Scientist: The target is a DUF982 domain-containing protein from Gammaproteobacteria.

Target sequence: MHLKLMEMLSFTHVTIKSPRTGRVIVVRNVRDALTMLTQYWSRRRGEKHRIACDACRNALDEKLSAEDARAAFVAASLEAGI

Starting binder: SQEEYEAEARATVEFLKEVAESGNIPPKWLLDEVREALESEDEEEKERIKKKIEKKLKKRGVSDDKIMDALFAIILAQNSKQLKKALLKAIAEQ

Predicted complex (target, then binder):
Amino acid sequence: MHLKLMEMLSFTHVTIKSPRTGRVIVVRNVRDALTMLTQYWSRRRGEKHRIACDACRNALDEKLSAEDARAAFVAASLEAGI
Amino acid sequence: SQEEYEAEARATVEFLKEVAESGNIPPKWLLDEVREALESEDEEEKERIKKKIEKKLKKRGVSDDKIMDALFAIILAQNSKQLKKALLKAIAEQ
């Protein structure tokens, strides 16, 4: 019962501040990170973007920890300048 | 907490108004479109509304970064019941 599957794979919150808009975005879990990476991502899609997508999918498949997926997401954000 | 979601929602409304203003678009137009996207349960309608928003913002010269951040704000709220509820409430208070 339980849980963790939906809201899921919570990780230490990541606060992203868009350097061009100033908008503060709080990402709280692997699902939201993967949504951002796959549905709404800046044009800077390099190697870190691909690694982050794989890491988030692997975490959802229980092959990687949520915190490791978070680290990959942060690297992708830096690559994209967000 | 509920208070954190409501604060995030209010900040999102202020950002969306700034986005509309940067393209000389009445903020009410953008907030109404966002409300419609959040109230919809039809994936095709959600996508159509997001494309409608994107097209109007681009036509009016809104920066790509503002457009992306606005559309992602909608997506986060579509994917979270707590944020959706808070954002709909904040829009209604306008």

Colleague: The structures and binding effects here are all computed rather than measured, so they may be mistaken.

Scientist: What does I67T do, in the binder's fourth helix?

Colleague: Its predicted effect is strongly negative. Ile67 has no lasting contact with the target, yet with threonine the binder can no longer be placed reliably. Contacts don't explain this, though a smaller, polar side chain might weaken the binder's own packing.

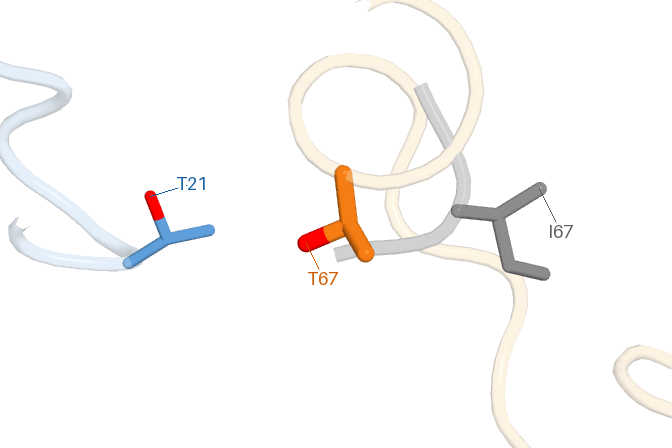
I67T on the earlier design's pose near target Thr21, with the old side chain gray, the new one orange and target residues blue. Only one of the repeated predictions is pictured each time, with dashes for its possible hydrogen bonds; some don't hold up in repeat predictions, and the text doesn't count them.

Scientist: How about D69S/F72L, on the same helix?

Colleague: That variant ranks far worse. Binder Asp69 hydrogen-bonds to the target's Ser18 and Thr21 and rests against its Arg23, while Phe72 lies against target Ile25, Met36 and Tyr40. The variant has no dependable binding position. Serine gives up charge and reach, and leucine offers less hydrophobic surface, so either replacement could be responsible.

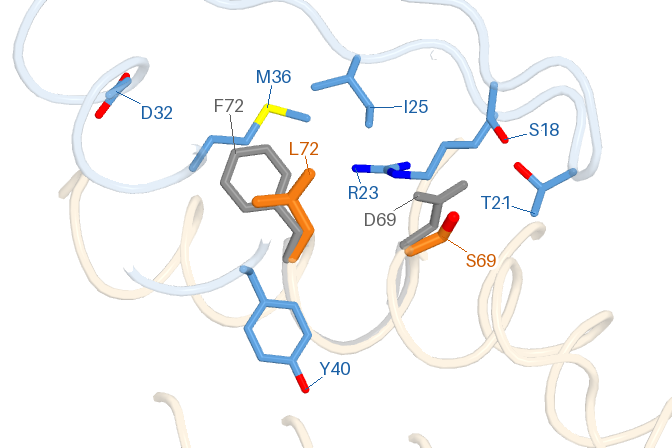
D69S/F72L on the earlier design's pose, with target Ser18, Thr21, Arg23, Ile25, Met36 and Tyr40.

Scientist: And L76V/N79E, farther along?

Colleague: It is expected to be a much weaker binder. Binder Leu76 sits against the target's Asp32, which Asn79 only grazes, and after the replacements the arrangement is uncertain. Valine shortens the side chain, and glutamate brings negative charge near an aspartate. Both are plausible costs, but they can't be separated here.

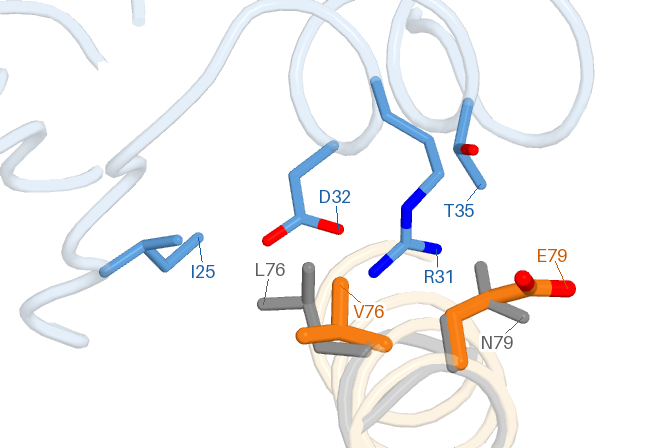
L76V/N79E on the earlier design's pose, with target Ile25, Arg31, Asp32 and Thr35.

Scientist: What happens with L71I, also in helix 4?

Colleague: It outperforms the starting design in silico by a wide margin and becomes the parent sequence. Both leucine and isoleucine at binder position 71 lean on the target's Tyr40, so no new partner accounts for the gain. Isoleucine branches closer to the backbone, and that shape may seat the helix better.

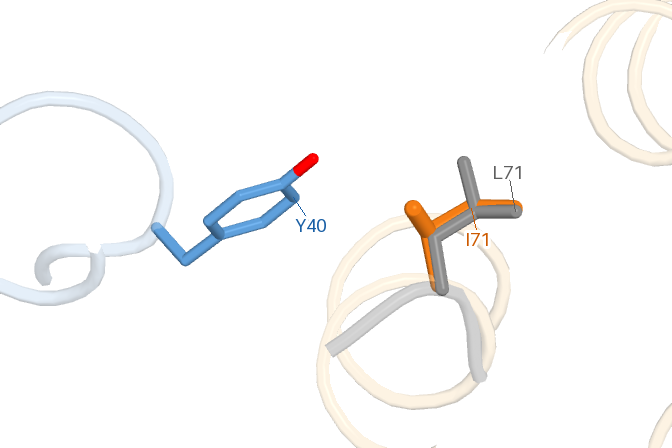
L71I beside target Tyr40, with the old binder laid onto the new pose.

Scientist: What about adding K46R/A73F, in helices 3 and 4?

Colleague: The pair is predicted to be helpful, and both replacements join the parent sequence. Binder position 46 makes no regular target contact with either side chain. Ala73 only brushes target Arg23, whereas Phe73 reaches target Ile25, a natural hydrophobic partner.

Elsewhere, binder Met68 gains contact with target Arg20, and binder Asp69 nestles against target Thr21. Binder Thr12 loses its hydrogen bond to target Arg23, and Ile71 eases away from target Tyr40. The new ring is a tempting explanation, but neither replacement appears alone.

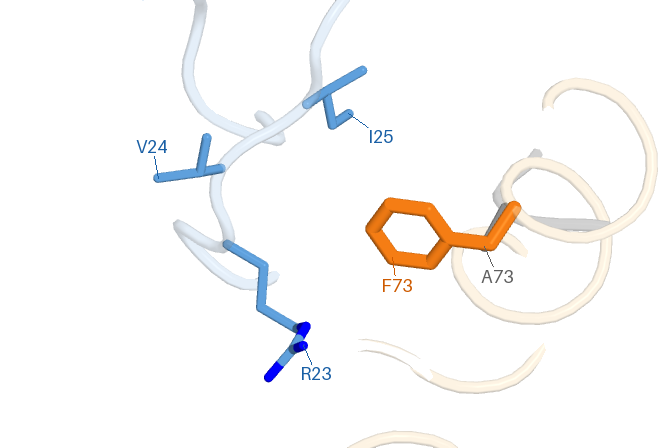
A73F with target Arg23, Val24 and Ile25.

Scientist: How does D69E/I75G compare?

Colleague: It underperforms badly in silico. Like the aspartate, binder Glu69 hydrogen-bonds to the target's Ser18 and Thr21, and it also touches target Arg23. Binder Ile75 rests on target Tyr40, and glycine gives up that contact. Glycine also tends to destabilize helices, although this pair can't show which replacement does the damage.

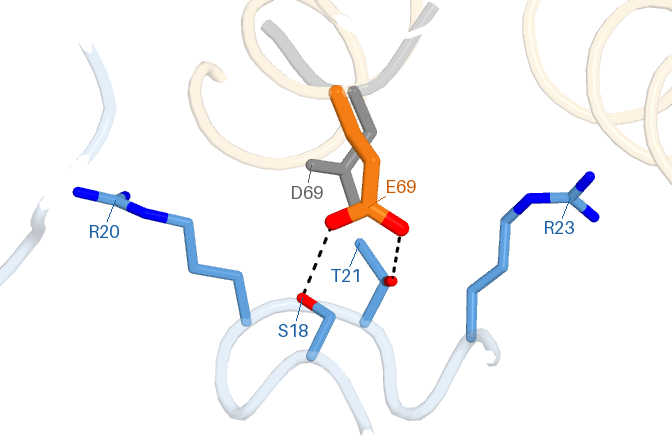
D69E with target Ser18, Arg20, Thr21 and Arg23.

Scientist: What does S80N do, in the loop after helix 4?

Colleague: The variant ranks much worse. Serine and asparagine alike only skim the target's Arg28, and binder Thr12 even recovers its hydrogen bond to target Arg23. The contacts leave the drop unexplained. Perhaps the smaller serine suits the loop's shape.

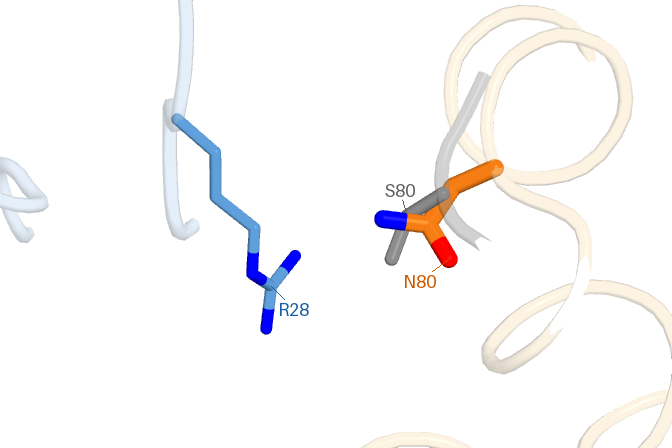
S80N beside target Arg28.

Scientist: And D69E by itself?

Colleague: The predicted effect is sharply negative. Binder Asp69 hydrogen-bonds to target Ser18 and Thr21, while this variant yields no trustworthy complex. The charge is the same, so the extra length and flexibility are the likely problem. Glutamate does make those bonds in D69E/I75G, but that variant also ranks far worse, so making them is apparently not enough.

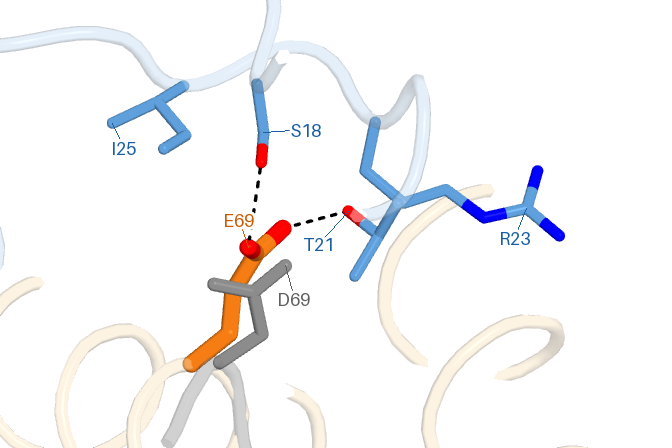
D69E with target Ser18, Thr21, Arg23 and Ile25.

Scientist: Over on the binder's first helix, what about A11Y?

Colleague: A far weaker binder is expected. The backbone of Ala11 hydrogen-bonds to the target's Arg23, whereas Tyr11 lies against that arginine without the bond. Aromatic rings often pair well with arginine, but here the bulk may keep it from reaching the binder's backbone.

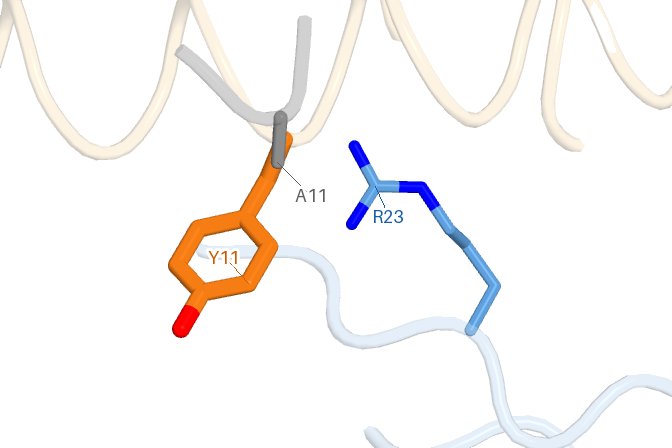
A11Y beside target Arg23.

Scientist: What comes of K84A, in helix 5?

Colleague: It ranks better and is carried into the parent sequence. Neither lysine nor alanine at this binder position keeps contact with the target, so any benefit is presumably indirect. Alanine favors helices, and removing a positive charge might suit the target's arginine-rich face, but the contacts establish neither idea.

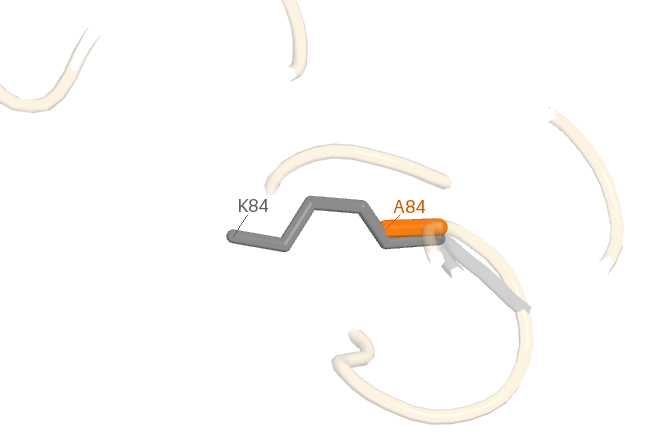
K84A, with no target residue close enough to be drawn.

Scientist: How does E8V/N79E fare?

Colleague: It is predicted to be very harmful. In the parent sequence, binder Glu8 touches target Val26 and forms a salt bridge with target Arg28. Binder Asn79 now lies against the target's Met8 and Asp32, hydrogen-bonding to the latter. The variant has no convincing placement. Valine cannot form a salt bridge, and glutamate would probably repel Asp32. Both variants containing N79E fall steeply, but each carries another replacement.

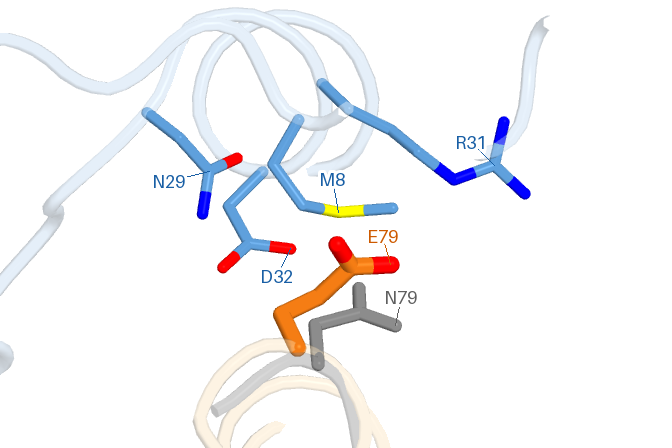
N79E on the earlier design's pose, with target Met8, Asn29, Arg31 and Asp32.

Scientist: Back on helix 4, what about D65Q/F73M?

Colleague: That one underperforms heavily in silico. Binder Asp65 lies against target Arg20, and Phe73 against target Ile25, but it is unclear where the variant would sit. Glutamine removes a negative charge beside an arginine, and methionine exchanges a rigid ring for a flexible chain. Either could matter.

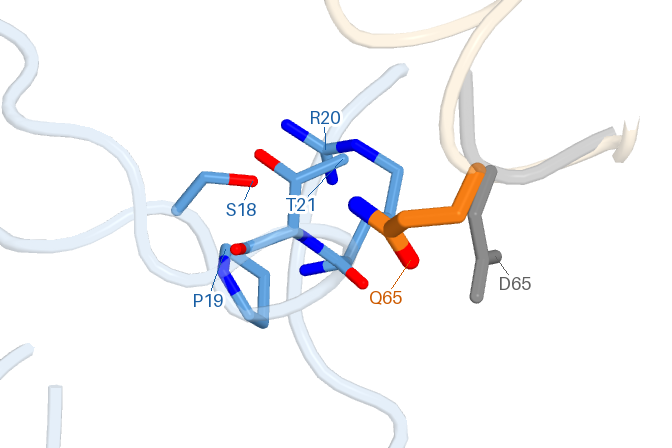
D65Q on the earlier design's pose, with target Ser18, Pro19, Arg20 and Thr21.

Scientist: And D65H/F72R?

Colleague: It ranks far below the parent sequence. Binder Phe72 fits among the target's Ile25, Thr35, Met36 and Tyr40, and the variant has no reliable docking position. Arginine would put a charge into that largely hydrophobic patch, while histidine removes the acid beside target Arg20. Both look unfavorable, and their shares of the loss are unknown.

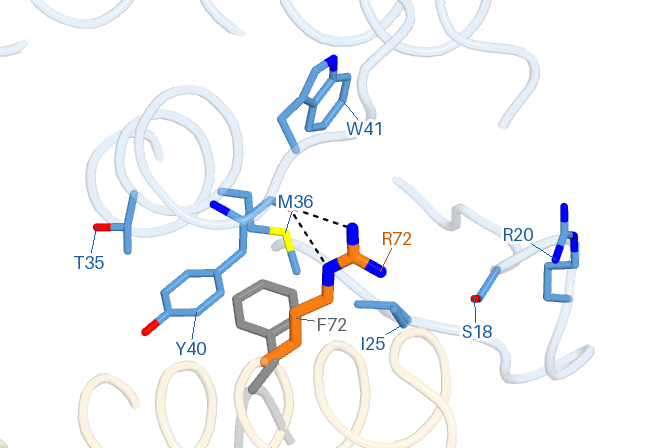
F72R with target Ser18, Arg20, Ile25, Thr35, Met36, Tyr40 and Trp41.

Scientist: What does F73W do?

Colleague: Its predicted effect is large and negative. Binder Phe73 rests on target Ile25, but with tryptophan the modelled complex becomes doubtful. The larger ring system may not fit beside that target strand, which suggests that being aromatic is not sufficient here.

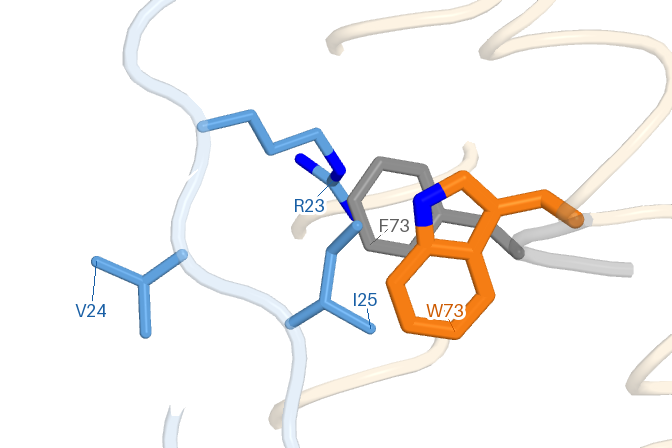
F73W with target Arg23, Val24 and Ile25.

Scientist: How about M68E/I71L?

Colleague: The variant is expected to bind much more weakly. Binder Met68 spans the target's Arg20 and Tyr40, and Ile71 lightly touches that tyrosine. With both replaced, no clear binding mode emerges. Glutamate could in principle pair with the arginine, but it offers the tyrosine less nonpolar surface. The return to leucine could also be responsible.

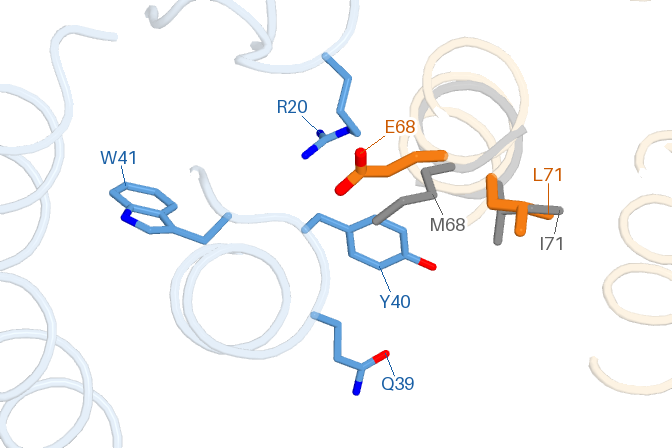
M68E/I71L on the earlier design's pose, with target Arg20, Gln39, Tyr40 and Trp41.

Scientist: And I71L alone?

Colleague: It is predicted to be strongly harmful, so the previous loss can't be pinned on M68E. Either side chain at binder position 71 makes only glancing contact with target Tyr40, and the contacts don't account for the difference. Still, isoleucine comes out well ahead in both directions, possibly because of how it fits within the binder.

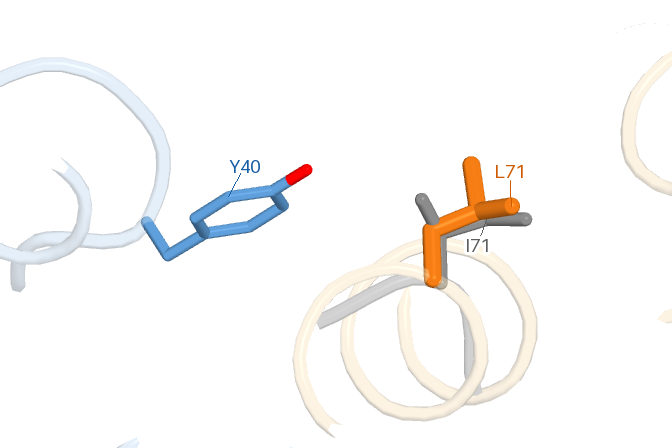
I71L beside target Tyr40.

Scientist: Which design ranks best overall?

Colleague: The one carrying K46R/L71I/A73F/K84A. It ranks far better than the starting design, and its interface is predicted with confidence.

Final binder: SQEEYEAEARATVEFLKEVAESGNIPPKWLLDEVREALESEDEEERERIKKKIEKKLKKRGVSDDKIMDAIFFIILAQNSKQLAKALLKAIAEQ

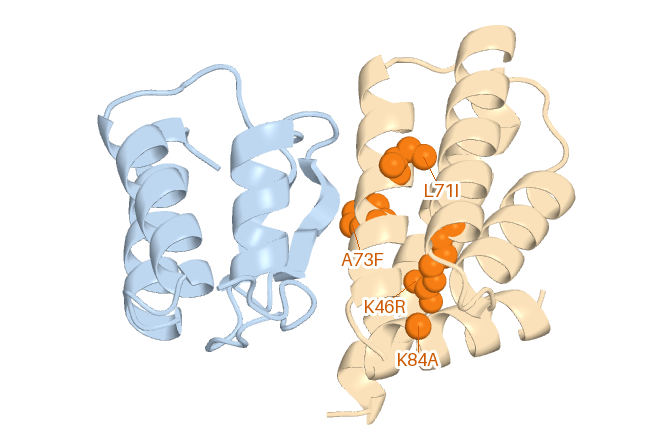
The whole final complex, with the target pale blue, the binder pale orange and side chains that differ from the start as orange spheres.

Scientist: So what does this target want from a binder?

Colleague: The predictions favor a hydrophobic face on the binder's fourth helix with polar contacts at either end. Phe72 sits centrally against target Ile25, Thr35, Met36 and Tyr40. Binder Met68 and Ile75 also meet that tyrosine, Phe73 covers target Ile25, and Leu76 lies against target Asp32.

At one end, they favor a short acid at binder position 69, which hydrogen-bonds to target Ser18 and Thr21 and, in the final model, forms a salt bridge with target Arg20. Binder Asp65 sits against that same arginine. At the other end, neutral Asn79 hydrogen-bonds to target Asp32.

The binder's first helix attends to other target arginines: Tyr5 and Glu8 meet Arg28, while Phe15 and Glu18 meet Arg23, each pair combining an aromatic contact with a salt bridge. With little or no target contact, the binder still does better in the predictions with Ile67, Ile71, Ser80 and Ala84 than with the alternatives tried.

Scientist: And what should a design avoid?

Colleague: The clearest predicted penalties on the binder come from single replacements: threonine at 67, leucine at 71, and larger side chains such as tyrosine at 11, glutamate at 69, tryptophan at 73 and asparagine at 80. Paired replacements suggest, less firmly, avoiding charge in the hydrophobic patch, an acid facing target Asp32, and the loss of acids near the target's arginines.